User: The target is a bacterial TolC family protein.

Target sequence: MVTPQGIENRLVALSKEVDESHQFLESAEYKYHTAKASYEIAIAQARLSFAGEKFRVQDVQDQALLICKDKYEALNVAEATVKAARANATRIRTQVDIARSIGTSVRASLEM

Starting minibinder: DRRRRRRIREYLLEAIEQYDQESQEEIDELQEYLDELERRNKGNGDPESMAYIKEARQLLDDFKEMIRKFRKIFKELLKIIF

Backbone model:
Amino acid sequence: MVTPQGIENRLVALSKEVDESHQFLESAEYKYHTAKASYEIAIAQARLSFAGEKFRVQDVQDQALLICKDKYEALNVAEATVKAARANATRIRTQVDIARSIGTSVRASLEM
Amino acid sequence: DRRRRRRIREYLLEAIEQYDQESQEEIDELQEYLDELERRNKGNGDPESMAYIKEARQLLDDFKEMIRKFRKIFKELLKIIF
């Protein structure tokens, strides 16, 4: 079914894929921001556990990171997922742009 | 007009090939990043984080298939129309 109607059906499918990619991206961004907020609260609490002590700033930062290791890694994973979701959404939109250019060029060629 | 139509076809074919190349490079970079994160979280990873890595990999696999379908359909169409 490689016809002009087949191209239109593919463009409709691309529109659905755009919507789905944005829904996934929004979910990934929400999870990333939630993980970031959770990490920032935890790291602040860990740093406060050294309040009133005479530690070097770097030593406090290192110990707080070790205390919050799991949340730090969860944040890294959430960020990677956002990066993958953004790449997918961007490339789907580029497909739409290319498909539009082809349609315009085909229509212009037929009017000659 | 034949020269103009041939230039339009070549431009669109090049755009499709550039899209394919750029997309493959981006997918390869993201797969390497996910591989590193998976190694660092093996055995110590939060189960939810490992599930998220699996979801991102599935997204990239689906992305590869989508690129193949797009390339095939539109390159074939351009051969027929132009």
């Amino acid at each position: 079914m490689v016809t002009p109607q087949g191209i239109e059906n593919r463009l409709v499918a691309l529109s659905k894929e755009v919507d789905e990619s944005h829904q996934f991206l929004e979910s990934a961004e929400y999870k990333y921001h939630t993980a970031k907020a959770s990490y920032e609260i935890a790291i602040a609490q860990a740093r406060l556990s050294f309040a009133g002590e005479k530690f070097r700033v770097q030593d406090v930062q290192d110990q707080a990171l070790l205390i919050c290791k799991d949340k730090y890694e969860a944040l890294n994973v959430a960020e990677a997922t956002v990066k993958a979701a953004r790449a997918n959404a961007t490339r789907i939109r580029t497909q739409v742009d290319i498909a539009r250019s082809i349609g315009t060029s085909v229509r212009a060629s037929l009017e000659m | 007009d034949r020269r103009r139509r041939r230039r339009i076809r070549e431009y669109l074919l090049e755009a499709i090939e550039q899209y394919d190349q750029e997309s493959q490079e981006e997918i390869d970079e993201l797969q390497e990043y996910l591989d590193e994160l998976e190694r660092r979280n093996k055995g110590n990873g939060d189960p939810e984080s490992m599930a998220y890595i699996k979801e991102a990999r599935q997204l990239l696999d689906d992305f590869k298939e989508m690129i193949r379908k797009f390339r095939k359909i539109f390159k074939e169409l351009l051969k027929i129309i132009f």

Reply: All structures here, and the direction of every change in binding, are computed predictions that no measurement has confirmed.

User: What happens in the first round, with Ser49Val/Leu77Ala in the binder's second helix?

Reply: Predicted affinity is about the same. Binder Ser49 rests against target Val77, whereas valine meets target Asp70, Glu73 and Ala74. Shortening binder Leu77 trades target Ile7 for Val2. Contacts are rearranged without a net benefit, so the starting design remains the reference, the best so far on which each round builds.

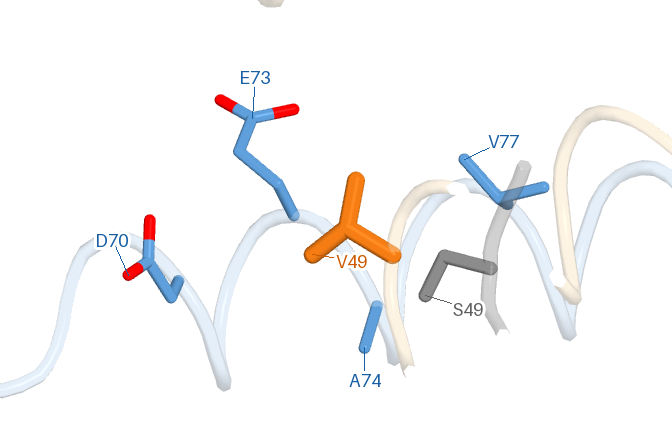
Ser49Val is shown with target Asp70, Glu73, Ala74 and Val77, with the old side chain gray, the new one orange and target residues blue. Throughout, dashed lines are the polar contacts of just the one model drawn; the text counts only contacts that most of the models share.

User: What about Glu55Arg/Leu78Ala, in the same helix?

Reply: The calculation strongly disfavors the pair. Binder Glu55 grazes target Phe24 and binder Leu78 lies against target Ile102, but the variant cannot be placed reliably. Either the charge reversal or the lost hydrophobic bulk could be responsible.

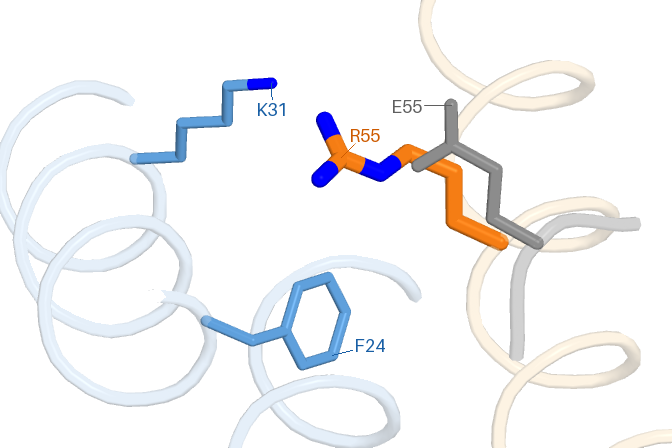
Glu55Arg is shown with target Phe24 and Lys31.

User: How does Phe70Trp fare, also in the second helix?

Reply: It is expected to reduce affinity. Binder Phe70 fits against target Gln95 and Ile98, and with tryptophan no dependable binding arrangement emerges. Both side chains are aromatic, so the larger ring may be too bulky here.

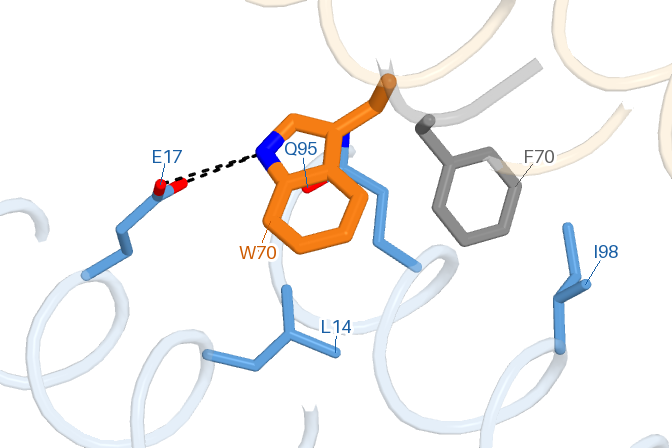
Phe70Trp is shown with target Leu14, Glu17, Gln95 and Ile98.

User: And Leu12Phe/Ile81His, one swap in each helix?

Reply: Predicted affinity is much higher, and this becomes the reference. Binder Leu12 reaches only target Ile102, while phenylalanine spans Ser101, Ile102 and Ser105. Binder His81 touches target Val106, as isoleucine does. The broad ring plausibly helps by covering more of the target helix, but neither swap is tested alone, so the credit belongs to the pair.

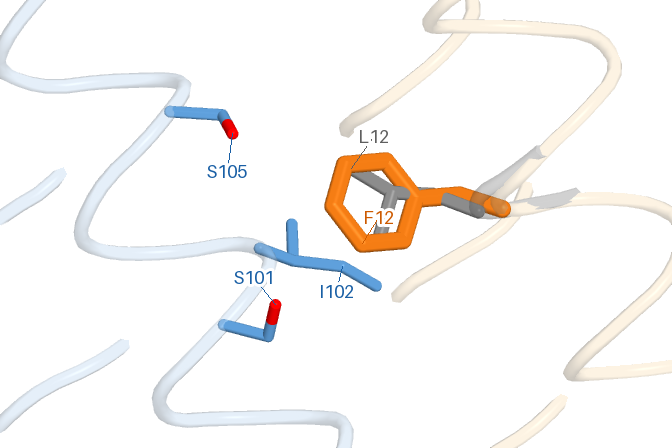
Leu12Phe is shown with target Ser101, Ile102 and Ser105.

User: What does Ser49Asn do?

Reply: The modelled interaction is essentially unchanged, and the reference keeps serine. Asparagine retains the contact with target Val77 and adds Ala74. A polar amide probably gains little from touching these nonpolar side chains.

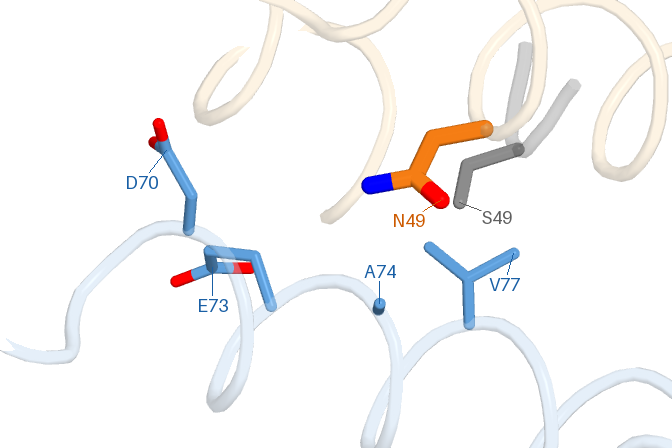
Ser49Asn is shown with target Asp70, Glu73, Ala74 and Val77.

User: What about Asn41Arg, in the first helix?

Reply: It is inferior by the score. Binder Asn41 hydrogen-bonds to target Glu73. Arginine forms a salt bridge there instead, but binder Arg40 loses its own bridge to that glutamate. The neighboring arginines seem to compete for a partner that asparagine and arginine can share.

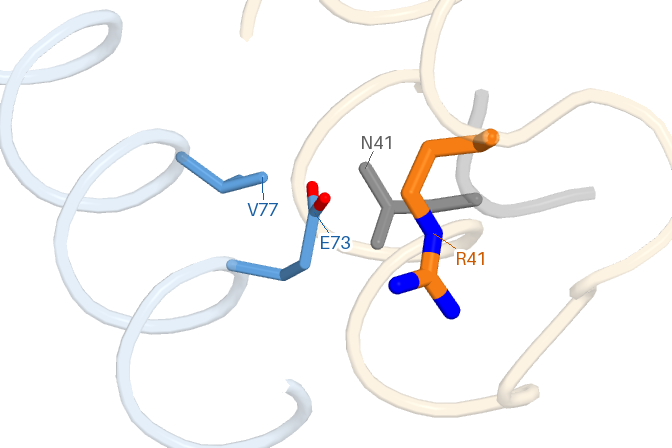
Asn41Arg is shown with target Glu73 and Val77.

User: How does the round with Phe12Val/Ser49Ala turn out?

Reply: The modelled interaction gets much weaker. Binder Val12 touches target Ile98 and Ile102, giving up Ser101 and Ser105, while binder residue 49 moves from target Val77 to Asp70 and Lys71. The whole binder shifts, and its Tyr19 exchanges hydrogen bonds to target Gln95 and the Arg91 backbone for bonding to Asn88. Losing the ring may let the binder slide, though the alanine could also contribute.

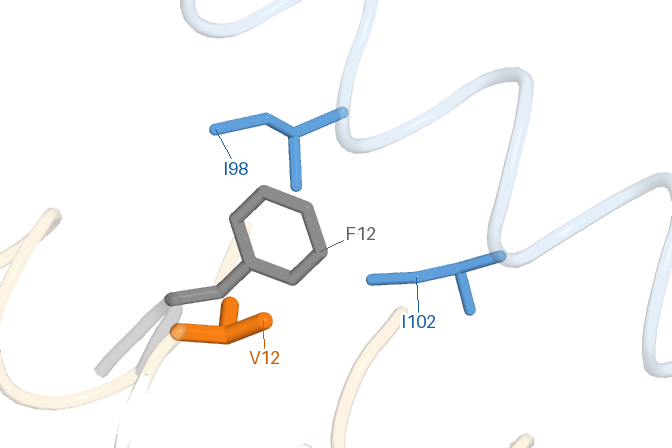
Phe12Val is shown with target Ile98 and Ile102, with the old binder overlaid on the new pose.

User: And Ser23Asp, in the first helix?

Reply: Predicted affinity is far lower. Binder Ser23 only brushes target Arg91, and the variant has no trustworthy placement. An acid near arginine looks attractive, and the contacts do not explain the result. One possibility is that it crowds binder Glu22 and Glu26, which already pair with that arginine.

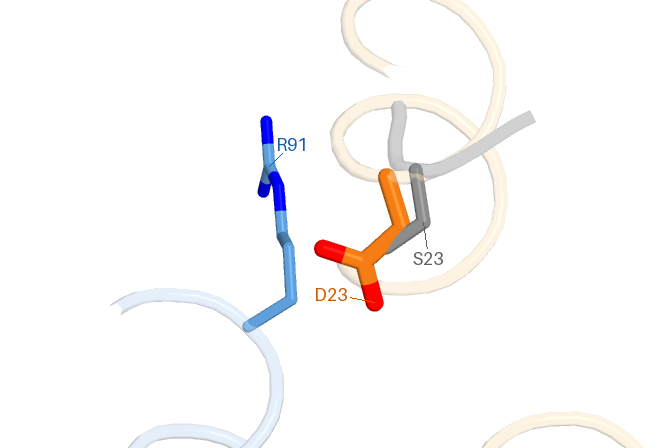
Ser23Asp is shown with target Arg91, with the variant overlaid on the earlier pose.

User: What comes of Phe12Tyr/Leu30Trp, both in the first helix?

Reply: This pair is far inferior by the score. The binder is repositioned: its residue 12 leaves the patch around target Ile102 and hydrogen-bonds to the backbone of target Val77. Binder Leu30 lies on target Lys83 and Ala84, but tryptophan settles among Ile7, Arg10, Gln95, Ile98, Ala99 and Ile102. The hydrogen bond from binder Asn41 to target Glu73 disappears too. A well-surrounded new residue apparently cannot make up for the displaced interface, and either swap might drive the move.

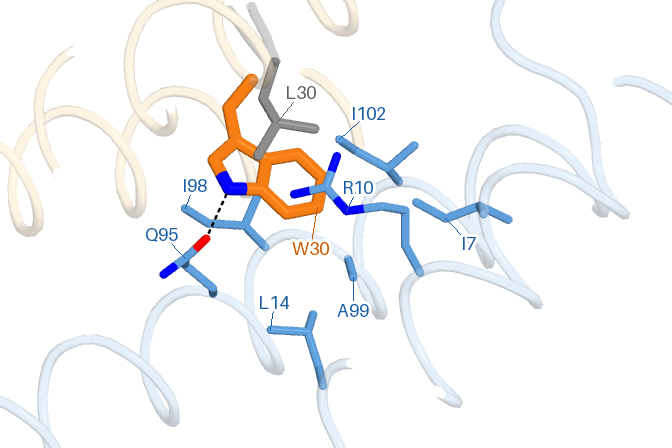
Leu30Trp is shown with target Ile7, Arg10, Gln95, Ile98 and Ile102, with the old binder overlaid on the new pose.

User: What about Glu26Phe, in that helix too?

Reply: It is expected to reduce affinity sharply. Binder Glu26 lies against target Ala87 and forms a salt bridge with Arg91, while the variant finds no convincing fit. Phenylalanine is bulkier and cannot supply the negative charge, which suggests that the salt bridge matters.

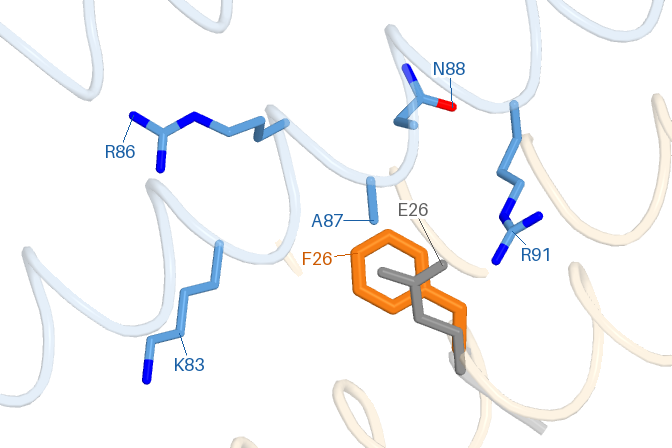
Glu26Phe is shown with target Lys83, Arg86, Ala87, Asn88 and Arg91, with the variant overlaid on the earlier pose.

User: How does Tyr52Met fare, in the second helix?

Reply: The calculation favors it, and it joins the reference. Binder Tyr52 contacts target Lys31 and Thr81 and hydrogen-bonds to the Ala28 backbone. Methionine gives up that bond and nestles against target Lys31 and Ala78, while binder Glu55 gains a salt bridge to target Lys31. The slimmer, flexible side chain may leave room for those charges to meet.

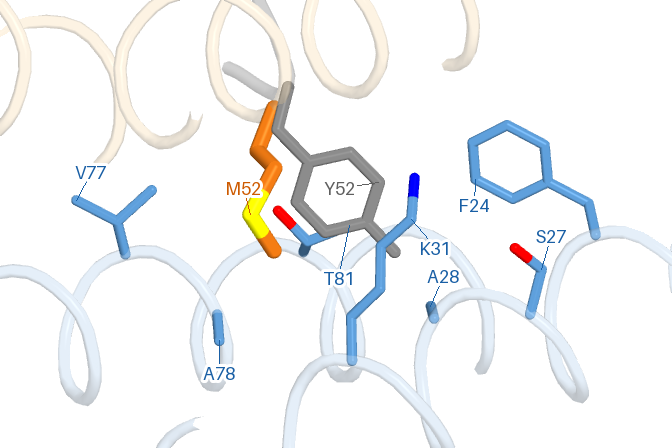
Tyr52Met is shown with target Ala28, Lys31, Ala78 and Thr81.

User: And Glu55Asn/Leu59Gly, further along that helix?

Reply: Predicted affinity is much lower. In the reference, both binder residues touch target Phe24, with Glu55 also pairing with target Lys31 and Leu59 reaching target Ala85 and Asn88. The variant's placement is uncertain. The swaps remove a charge and a hydrophobic side chain, and glycine tends to destabilize helices, so several causes are possible.

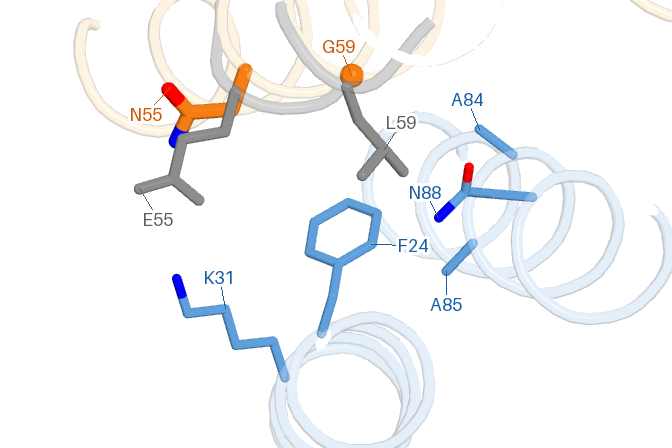
Glu55Asn/Leu59Gly is shown with target Phe24, Lys31, Ala84, Ala85 and Asn88.

User: What happens with Leu37Trp/Glu76Lys, one in each helix?

Reply: The calculation heavily disfavors them. Binder Leu37 touches target Asn76 and Val77; tryptophan keeps the latter and hydrogen-bonds to target Glu73. Binder Glu76 rests on target Val2, but lysine finds no lasting partner. Binder Leu77 and Leu78 also lose target Val106 and Ile102, respectively. Loosening at this end may outweigh the new bond, though the swaps' effects cannot be separated.

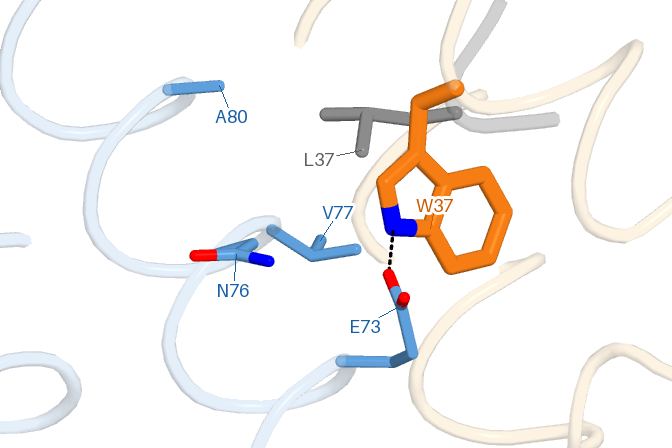
Leu37Trp is shown with target Glu73, Asn76, Val77 and Ala80.

User: What about Ile67Leu/Leu77Ala, in the second helix?

Reply: The pair is expected to enhance affinity, and both swaps enter the reference. Binder residue 67 only skims target Gln95 in either form. Binder Ala77 keeps target Val2 but gives up Ile7 and Val106. Elsewhere, binder Met66 gains target Leu14, binder Ile80 gains target Met1, and binder His81 hydrogen-bonds to the target's Val2 backbone. Less bulk may let the target's N-terminus settle closer. However, Leu77Ala brings no gain alongside Ser49Val in the first round, so the benefit may depend on binder Leu67 or His81.

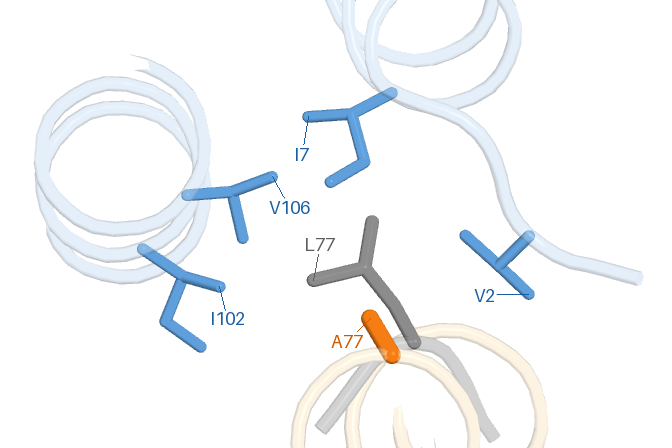
Leu77Ala is shown with target Val2, Ile7, Ile102 and Val106.

User: What does Ala77Ser do at that position?

Reply: It is roughly level by the score, so alanine stays. Both small side chains touch target Val2, and the added hydroxyl seems to be tolerated without contributing much.

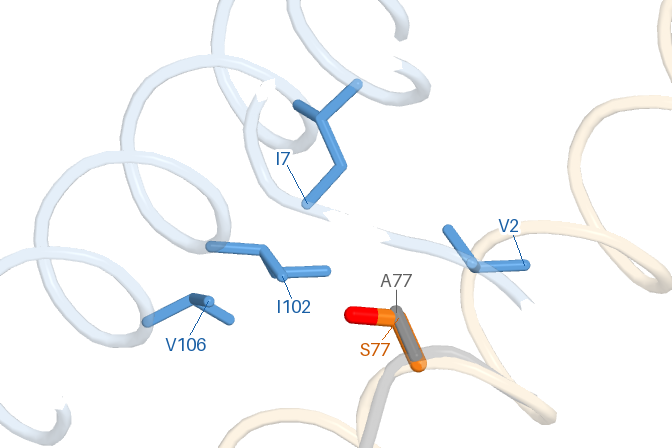
Ala77Ser is shown with target Val2, Ile7, Ile102 and Val106.

User: And Glu22Gln, in the first helix?

Reply: Predicted affinity hardly changes, and the reference keeps glutamate. Binder Glu22 forms a salt bridge with target Arg91, whereas neutral glutamine makes only glancing contact. This bridge appears dispensable, perhaps because binder Glu26 also pairs with that arginine.

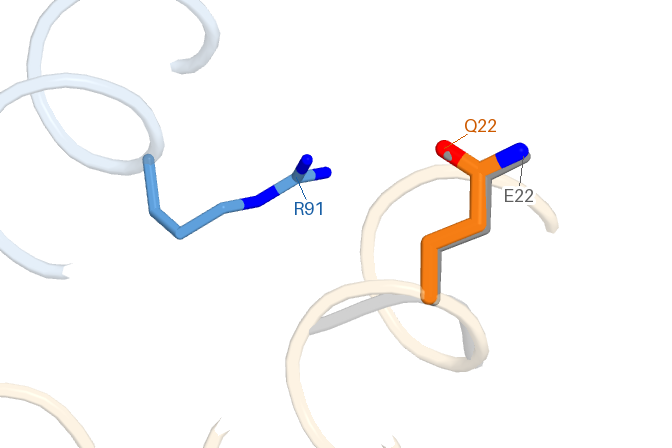
Glu22Gln is shown with target Arg91.

User: How does Phe82Ser fare, at the binder's C-terminus?

Reply: The modelled interaction gets far weaker, so the reference stands. Binder Phe82, just beyond the second helix, covers target Ser105, Val106 and Ser109, and with serine no reliable complex is predicted. A small polar side chain probably cannot replace the ring's broad packing surface.

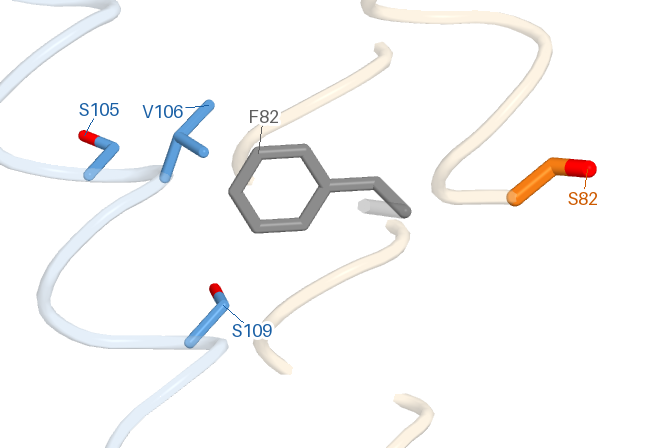
Phe82Ser is shown with target Ser105, Val106 and Ser109.

User: Which design is best overall, and what does this target want from a binder?

Reply: The best carries Leu12Phe/Tyr52Met/Ile67Leu/Leu77Ala/Ile81His. Its predicted affinity is much higher than the starting design's, and its interface is modelled with confidence.

Final sequence: DRRRRRRIREYFLEAIEQYDQESQEEIDELQEYLDELERRNKGNGDPESMAMIKEARQLLDDFKEMLRKFRKIFKEALKIHF

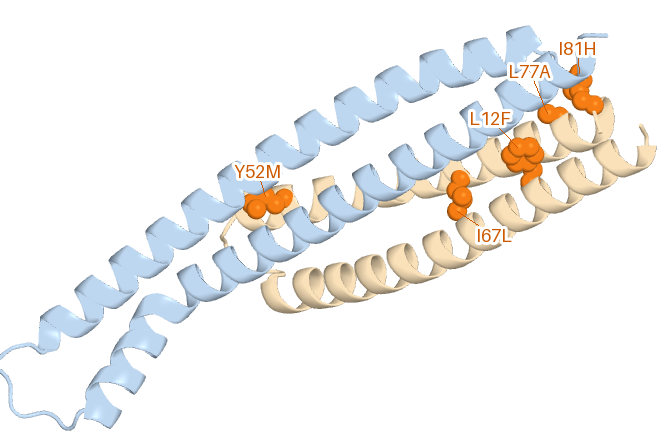
The whole final complex is shown with the target pale blue, the binder pale orange and side chains that differ from the start as orange spheres.

The predictions favor aromatic packing along the target helix from Gln95 to Ser109, supplied by binder Phe12, Phe70, Phe74 and Phe82. Binder Tyr19 adds packing and hydrogen bonds around target Arg91 and Gln95, although it and binder Phe74 are never varied. On the target's Phe24 and Lys31 side, the favored binder combines flexible Met52, acidic Glu55 and hydrophobic Leu59. Near the target's N-terminus, it has alanine or serine at binder position 77 together with His81, in a design that also carries Leu67.

Among polar contacts, the predictions favor keeping binder Glu26 against target Arg91, and binder Arg40 and Asn41 against target Glu73. Binder position 22 tolerates glutamine, and position 49 tolerates asparagine.

They disfavor giving the binder tryptophan at 70, serine at 82, aspartate at 23, phenylalanine at 26 or arginine at 41. Paired swaps that replace binder Phe12 or Glu55, or that combine Leu37Trp with Glu76Lys, also fare poorly, though individual blame is uncertain. Overall, the calculations favor side chains that add contact while letting their neighbors keep their partners.